# Editing a minibinder against YaaA

The target is the S4 domain-containing protein YaaA.

Target sequence: MVKYVNISTNTITLGQFLKLADIIQSGGMAKWFLSEHKVFINGELEQRRGRKLKENDRVEIDGIGMFQITRG

Starting minibinder: PRPGETERERLEREYEEAKDKAMAYHLSLMLAAARFSEAIRSGRPTREEEERFLRERRKFFEAAREEEEALRRLLQ

A model of the two together, with the target as the first chain:
Amino acid sequence: MVKYVNISTNTITLGQFLKLADIIQSGGMAKWFLSEHKVFINGELEQRRGRKLKENDRVEIDGIGMFQITRG
Amino acid sequence: PRPGETERERLEREYEEAKDKAMAYHLSLMLAAARFSEAIRSGRPTREEEERFLRERRKFFEAAREEEEALRRLLQ
Repeated sequence: MVKYVNISTNTITLGQFLKLADIIQSGGMAKWFLSEHKVFINGELEQRRGRKLKENDRVEIDGIGMFQITRG
Repeated sequence: PRPGETERERLEREYEEAKDKAMAYHLSLMLAAARFSEAIRSGRPTREEEERFLRERRKFFEAAREEEEALRRLLQ
């Protein structure tokens, strides 16, 4: 099941996404979370919290689920 | 150490970093525990899930201890 996450800007970083999706509670957690969990953006492994995400990007997080970015 | 940072600012930053780490590792531990519980309920082999759970538990307890010490230093 894919959960949709709406953004109010043209892009957000992966770290900001993790907080927006309620996966982490603070931005500072992002580096530690990403050291423990594999994340795939449109099928490509990504470990950088600064990776930019945009509308229609798909984010898969091992052990948690799949998300798709919307903008509206 | 960072340019212009006071000792109190450094202790605050170190506490915040330790807290963020402990919170992230707590989440990792909860996820590992859920996988271990699901393996037990499903009757699947559980050794890998148990080993991961125990590893995540050790990592969390160590991070929690580090957070407590960082807070102690900040409050002294």

All structures and outcomes here are computed by a structural model, so read them as plausible predictions that no measurement has verified.

## Helix 1 and the target's W32 and E36

Q: Could Y25N give the binder a tighter hold on the target?

A: No, the predicted hold is much looser than that of the template, meaning the best design so far, here the starting one. The binder's Y25, on helix 1, rests against the target's E36. With asparagine there, the model finds no reliable way to place the binder. The small amide probably cannot replace the ring's reach and broad surface, and the edit is dropped.

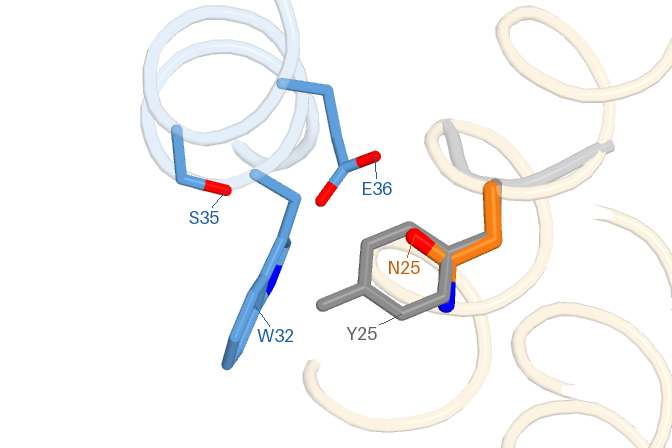
Y25N laid onto the template's pose, with the old side chain in gray, the new one in orange and the target's W32, S35 and E36 in blue. The close-ups each come from a single predicted structure, whose polar contacts are dashed; the description keeps to bonds found in a majority of the models.

Q: Does K21F compromise recognition of the target?

A: Yes, predicted recognition suffers badly. On helix 1, the binder's K21 lies against the target's W32, while the phenylalanine variant has no convincing bound arrangement. Lysine can drape its flexible carbon chain along an aromatic ring, a fit that a rigid side chain may be unable to copy. The template keeps K21.

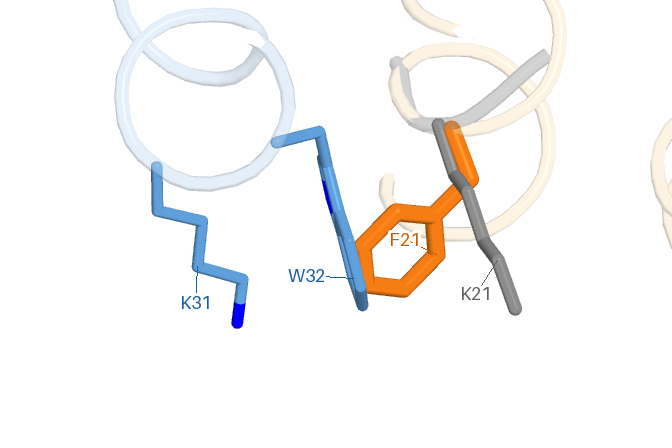
K21F overlaid on the template's pose, beside the target's K31 and W32.

## Both helices and the interface rim

Q: Where does the M23F+E56R variant stand relative to the template in binding the target?

A: Far behind, by prediction. The binder's M23, on helix 1, touches the target's M29, and its E56, on helix 2, sits near the target's like-charged E36. Arginine would remove that repulsion, yet the model cannot settle on a complex. Either the stiffer phenylalanine or the long arginine could be responsible, and neither is kept.

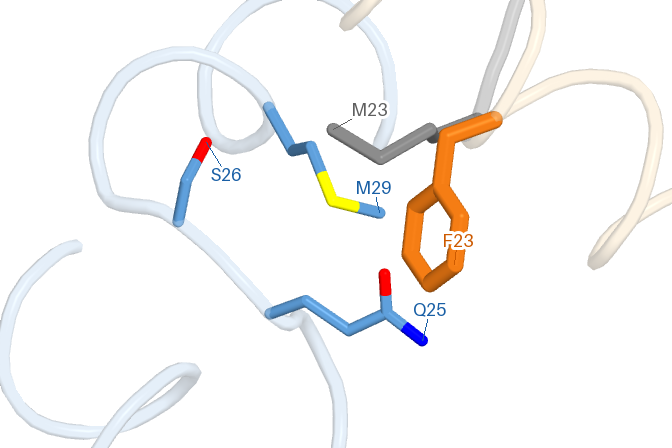
M23F on the template's pose, with the target's Q25, S26 and M29.

Q: With R35N, is binding to the target tightened or loosened?

A: Greatly loosened, by the look of the model. The binder's R35, on helix 1, only grazes the target's D62, but with asparagine the whole placement becomes uncertain. Arginine's positive charge may attract that aspartate from a distance, though so slight a contact hardly explains the size of the loss. R35 stays.

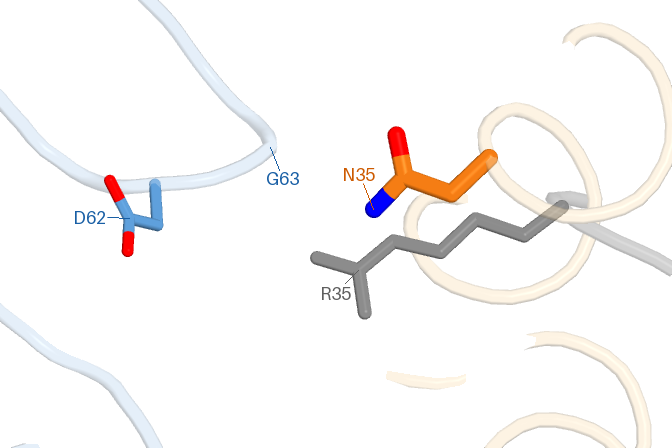
R35N with the target's D62 and G63.

Q: Is the R52K variant a gain, a loss or neutral for binding?

A: A large predicted loss. The binder's R52, on helix 2, has no lasting contact with the target in the template, and lysine preserves its charge. Even so, the variant fails to dock convincingly and is set aside. The contacts do not explain this result.

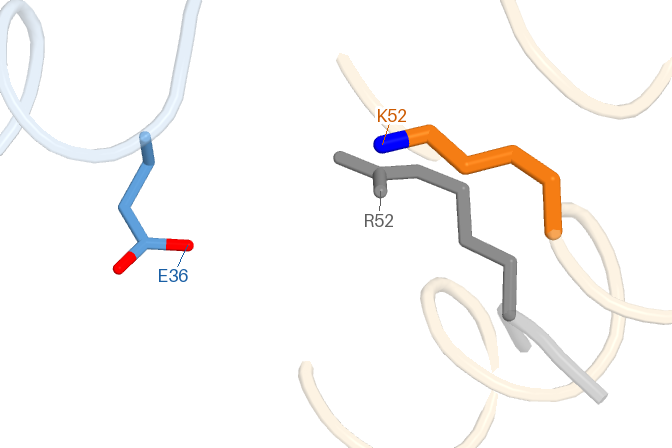
R52K with the target's E36.

## The binder face opposite the target's W32, F33 and H37

Q: Could K21V+S28Q give the binder a firmer grip on the target?

A: No, a far weaker grip is expected. On helix 1 of the template, K21 leans on the target's W32 and S28 hydrogen-bonds to the target's H37. The variant has no dependable pose. Valine is short and a poorer helix former than lysine, while glutamine may overshoot the partner that serine reaches. Either could matter, and both are discarded.

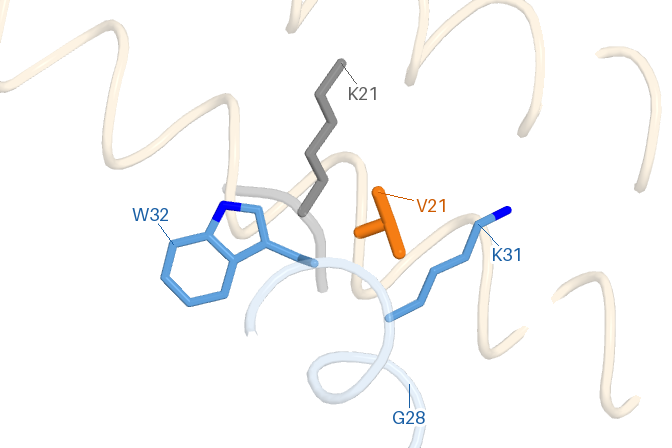
K21V with the target's G28, K31 and W32.

Q: Does K21R+L27P impair recognition of the target?

A: Yes, severely, in the prediction. The binder's K21 meets the target's W32, and its L27 meets the target's F33; after the edits, no clear binding mode remains. Proline is the natural suspect, since it lacks the backbone hydrogen needed in the middle of helix 1, but this pair cannot clear the arginine. The template is unchanged.

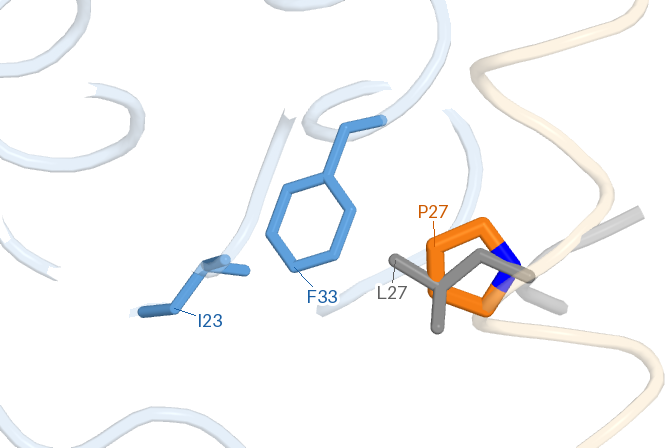
L27P superimposed on the template's pose, near the target's I23 and F33.

Q: How does K21R+Y25S compare with the template in binding the target?

A: It is predicted to fall far behind. The edits alter the binder's contacts with the target's W32 and E36, respectively, and leave its position unresolved. Serine, like asparagine earlier, removes the ring at binder position 25, which fits a need for a broad side chain there. Arginine may contribute too, and neither edit goes forward.

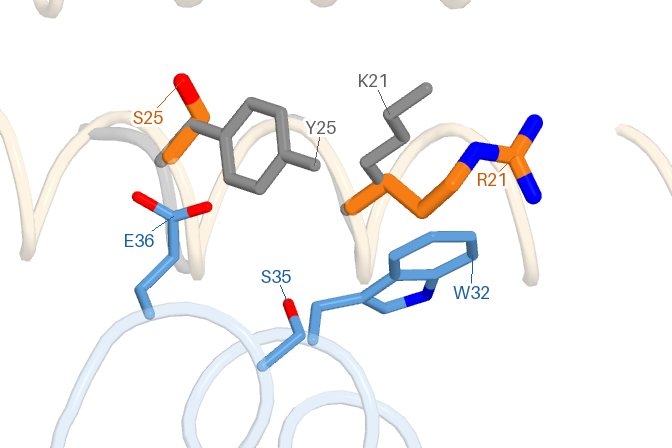
Y25S and K21R on the template's pose, with the target's W32, S35 and E36.

Q: With L27Y+S28H, does binding tighten or loosen?

A: It loosens sharply, according to the model. The binder's L27 nestles against the target's F33, and its neighbor S28 bonds to the target's H37. With rings at both positions, no trustworthy complex emerges. The added bulk plausibly holds helix 1 away from the target, although the two effects cannot be separated. The template keeps both original residues.

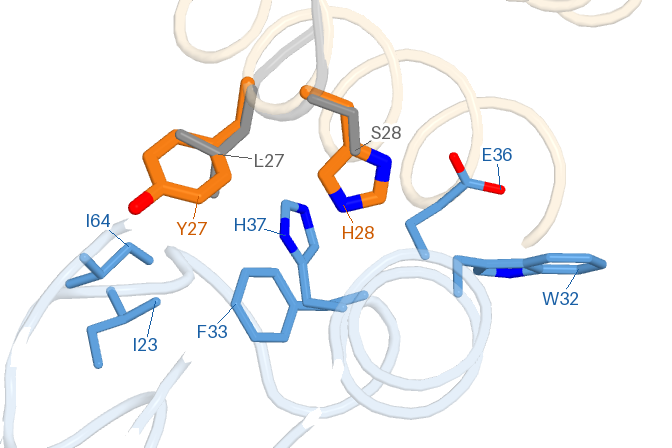
S28H and L27Y laid onto the template's pose, with target residues including F33, H37 and I64.

Q: Should K21R+K59R be labelled a gain, a loss or neutral for binding?

A: A heavy computed loss. The binder's K59, on helix 2, forms a salt bridge with the target's E36, while its K21 lies along the target's W32. Both edits preserve charge, yet the binder no longer finds a definite seat. Arginine's broader tip may fit poorly at either site. Every variant with K21R has fared badly, but none tests it alone. Both lysines remain.

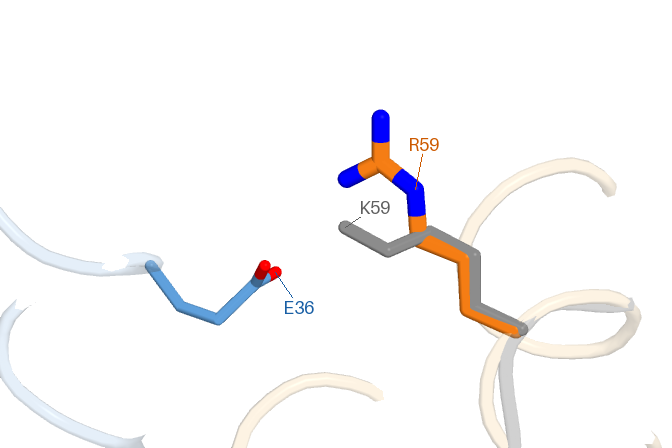
K59R overlaid on the template's pose, beside the target's E36.

## Along the length of helix 1

Q: Could R35H tighten the binder's hold on the target?

A: No, the modelled hold is much looser. The light contact between the binder's R35 and the target's D62 gives way to an uncertain complex. Histidine, like asparagine, is shorter than arginine and mostly uncharged, so both results fit a role for a long, positive side chain. The contact itself is thin evidence for that, but R35 is retained.

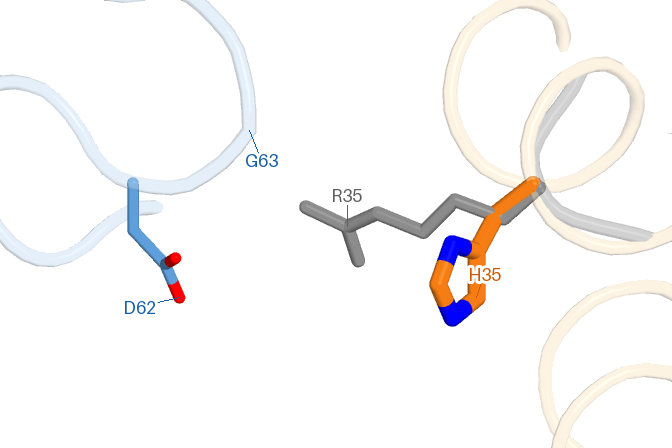
R35H on the template's pose, with the target's D62 and G63.

Q: Does L27G compromise recognition of the target?

A: Yes, recognition is predicted to drop steeply. Glycine removes the side chain that the binder's L27 presses against the target's F33, and the model cannot place the variant with any assurance. The likely costs are lost hydrophobic contact and a floppier helix 1. The edit is rejected.

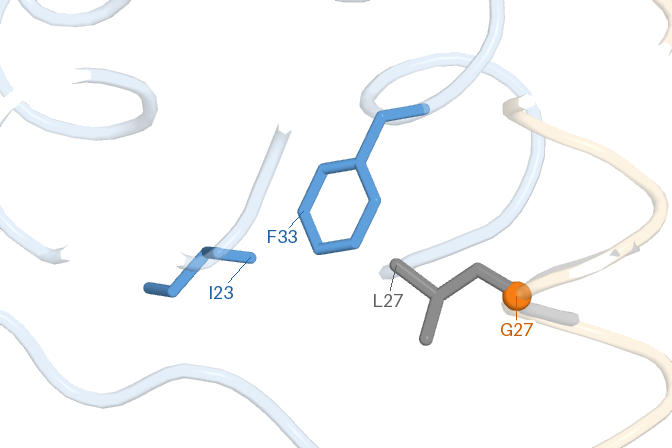
L27G superimposed on the template's pose, facing the target's I23 and F33.

Q: Where does L27F+K59S stand against the template as a binder?

A: A long way behind, in the model. The template's L27 contacts the target's F33, and its K59 pairs with the target's E36; the variant yields no credible arrangement. Phenylalanine is still hydrophobic but may be too bulky, while serine cannot form a salt bridge. The blame cannot be divided, and both edits are dropped.

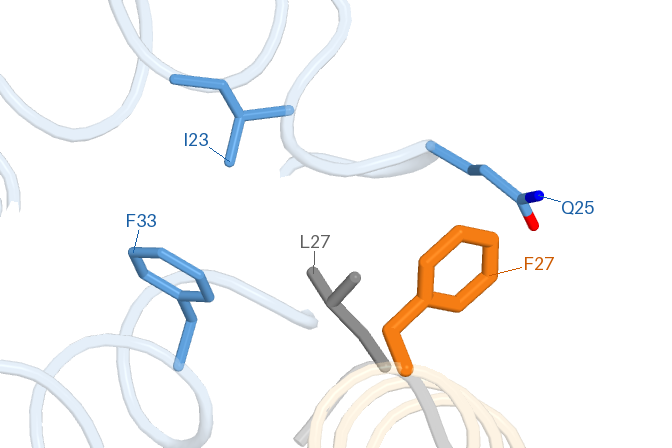
L27F laid onto the template's pose, with the target's I23, Q25 and F33.

Q: With E17K, is binding tightened or loosened?

A: Loosened a great deal, going by the prediction. The binder's E17, on helix 1, just brushes the target's W32, yet the lysine variant has no well-defined pose. That faint contact offers little explanation. Reversing the charge might instead disturb the binder's own K21, one helical turn away. The template keeps E17.

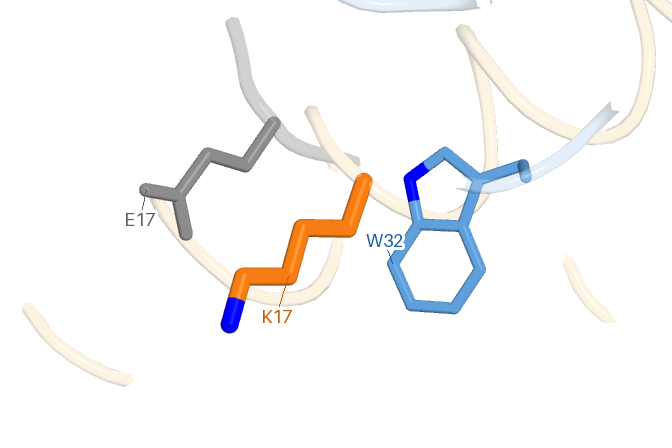
E17K with the target's W32.

Q: Does S28D count as a gain, a loss or neutral for binding?

A: A major predicted loss. The binder's S28 hydrogen-bonds to the target's H37, and aspartate leaves the docking in doubt. Although aspartate can pair with histidine, its charge is costly to bury and could be repelled by the target's nearby E36. A small, neutral hydroxyl seems to suit this spot better, and S28 stays.

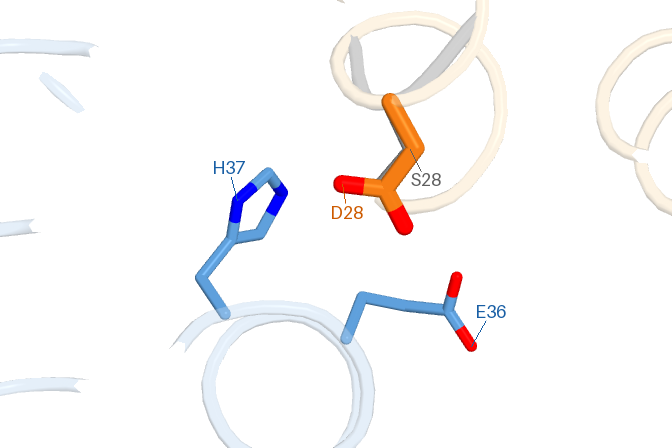
S28D overlaid on the template's pose, next to the target's E36 and H37.

Q: Could A24Y give the binder a stronger hold on the target?

A: No, the computed hold is far weaker. The binder's A24, on helix 1, tucks against the target's W32, and the tyrosine variant finds no secure fit. When a lone methyl group already reaches the target, there is probably little room for a ring. Alanine remains in the template.

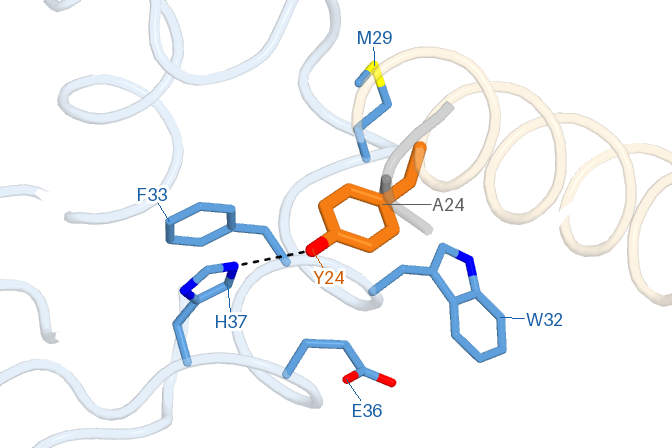
A24Y with the target's M29, W32, F33, E36 and H37.

Q: Does D20I+S28R weaken recognition of the target?

A: Yes, drastically, as modelled. On helix 1, the binder's D20 hydrogen-bonds to the target's S26 and sits against the target's G28 and M29, while the binder's S28 bonds to the target's H37. The variant cannot be reliably positioned. Isoleucine's side chain cannot make the first bond, and arginine may be too long for the second. Either could explain the loss, and neither is adopted.

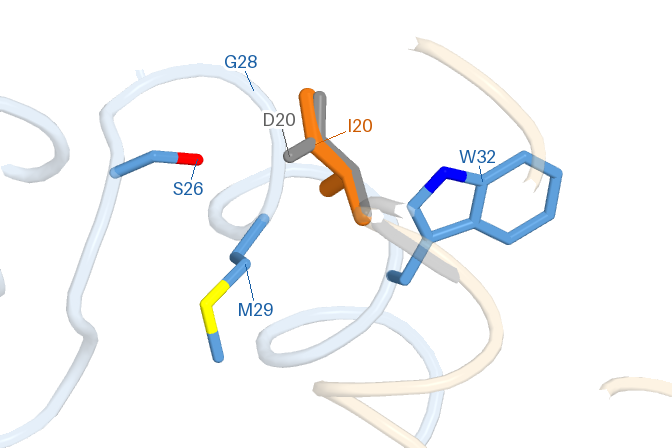
D20I on the template's pose, with the target's S26, G28, M29 and W32.

## Binder glutamates in and around the interface

Q: Where does the E68A variant stand relative to the template in binding the target?

A: Ahead, by prediction, so E68A joins the template. Binder position 68 lies on helix 2 and makes no consistent contact with the target as either glutamate or alanine, so the contacts do not account for the gain. Alanine favors helices and might steady the binder's own fold, or shedding a negative charge might help.

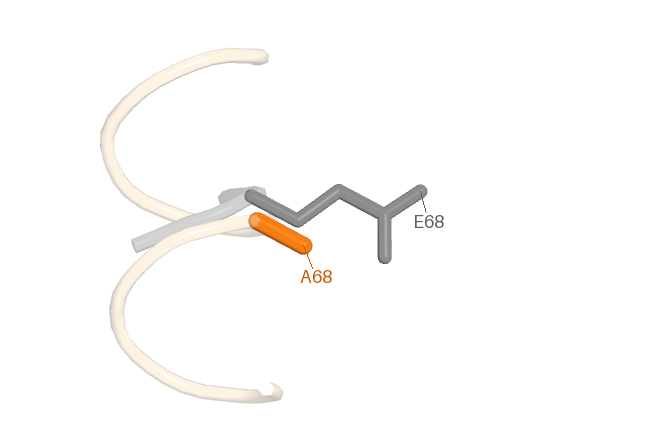
E68A, with no target residue close enough to be drawn.

Q: With E38G+E56L, is binding to the target tightened or loosened?

A: Greatly tightened, by the look of the model, and both edits join E68A in the template. On helix 2, the binder's E56 places a negative charge near the target's E36, whereas L56 rests against that same residue without repelling it. Binder position 38, on helix 1, has no persistent target contact before or after.

Other contacts shift as well. The binder's R52 gains a salt bridge to the target's E36 and a hydrogen bond to its backbone, while the binder's K59 gives up its own salt bridge there. The binder's A24 also picks up contact with the target's M29. Trading repulsion for packing is an appealing explanation, but neither edit is tested alone, so the credit belongs to the pair.

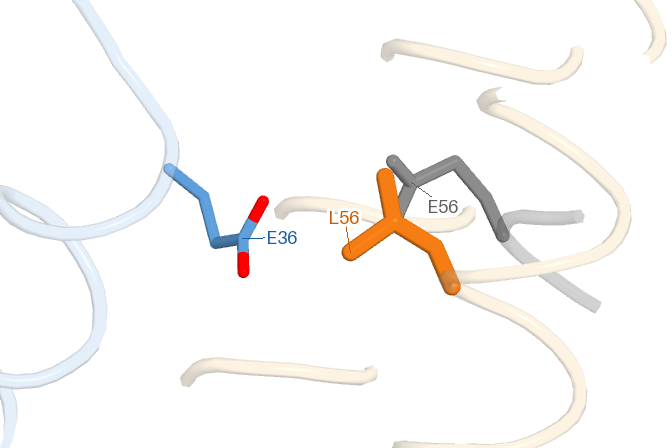
E56L with the target's E36.

## The whole interface

The best design is E38G+E56L+E68A. It is predicted to bind far better than the starting design, and its interface is modelled with confidence.

Final sequence: PRPGETERERLEREYEEAKDKAMAYHLSLMLAAARFSGAIRSGRPTREEEERFLRLRRKFFEAAREEAEALRRLLQ

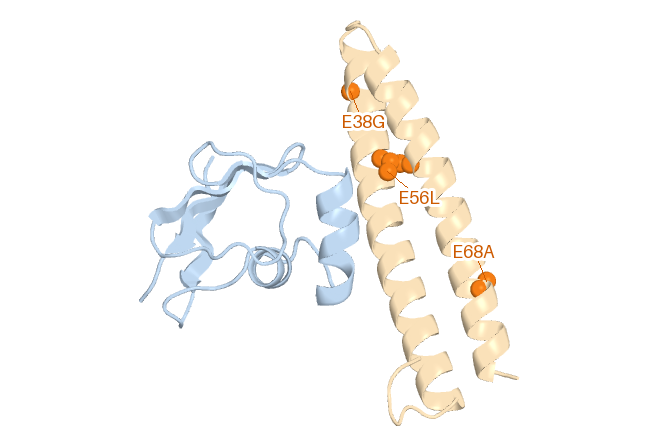
The final complex, with the target in pale blue, the binder in pale orange and the side chains that differ from the start as orange spheres.

The predictions favor a closely fitted face on binder helix 1. Short polar side chains, D20 and S28, supply hydrogen bonds to the target's S26 and H37. The binder's flexible K21, tiny A24 and aromatic Y25 gather around the target's W32, with Y25 also reaching the target's E36. Hydrophobic side chains complete the face: the binder's M23 meets the target's M29, its L27 meets the target's F33, and its L31 meets the target's H37 and I64.

On helix 2, the predictions favor side chains that complement the target's E36. In the final design these are an uncharged leucine at binder position 56 for packing and the binder's R52 and R55 for salt bridges. The model also prefers keeping the binder's E17 and R35 at the rim, for reasons their contacts leave unclear.

The changes to avoid, as far as the predictions go, are a ring at binder position 21 or 24, loss of the ring at 25, glycine at 27 and a negative charge at 28. Proline at 27, extra bulk at 23, 27 or 28, and a hydrophobic residue at 20 are suspect too, though only from paired edits. All of these losses come from the starting design, where even R52K unsettles the complex, so they may partly reflect a fragile starting point. Overall, the predictions favor preserving the snug fit of helix 1 and surrounding the target's E36 with packing and positive charge, with no binder acid close beside it.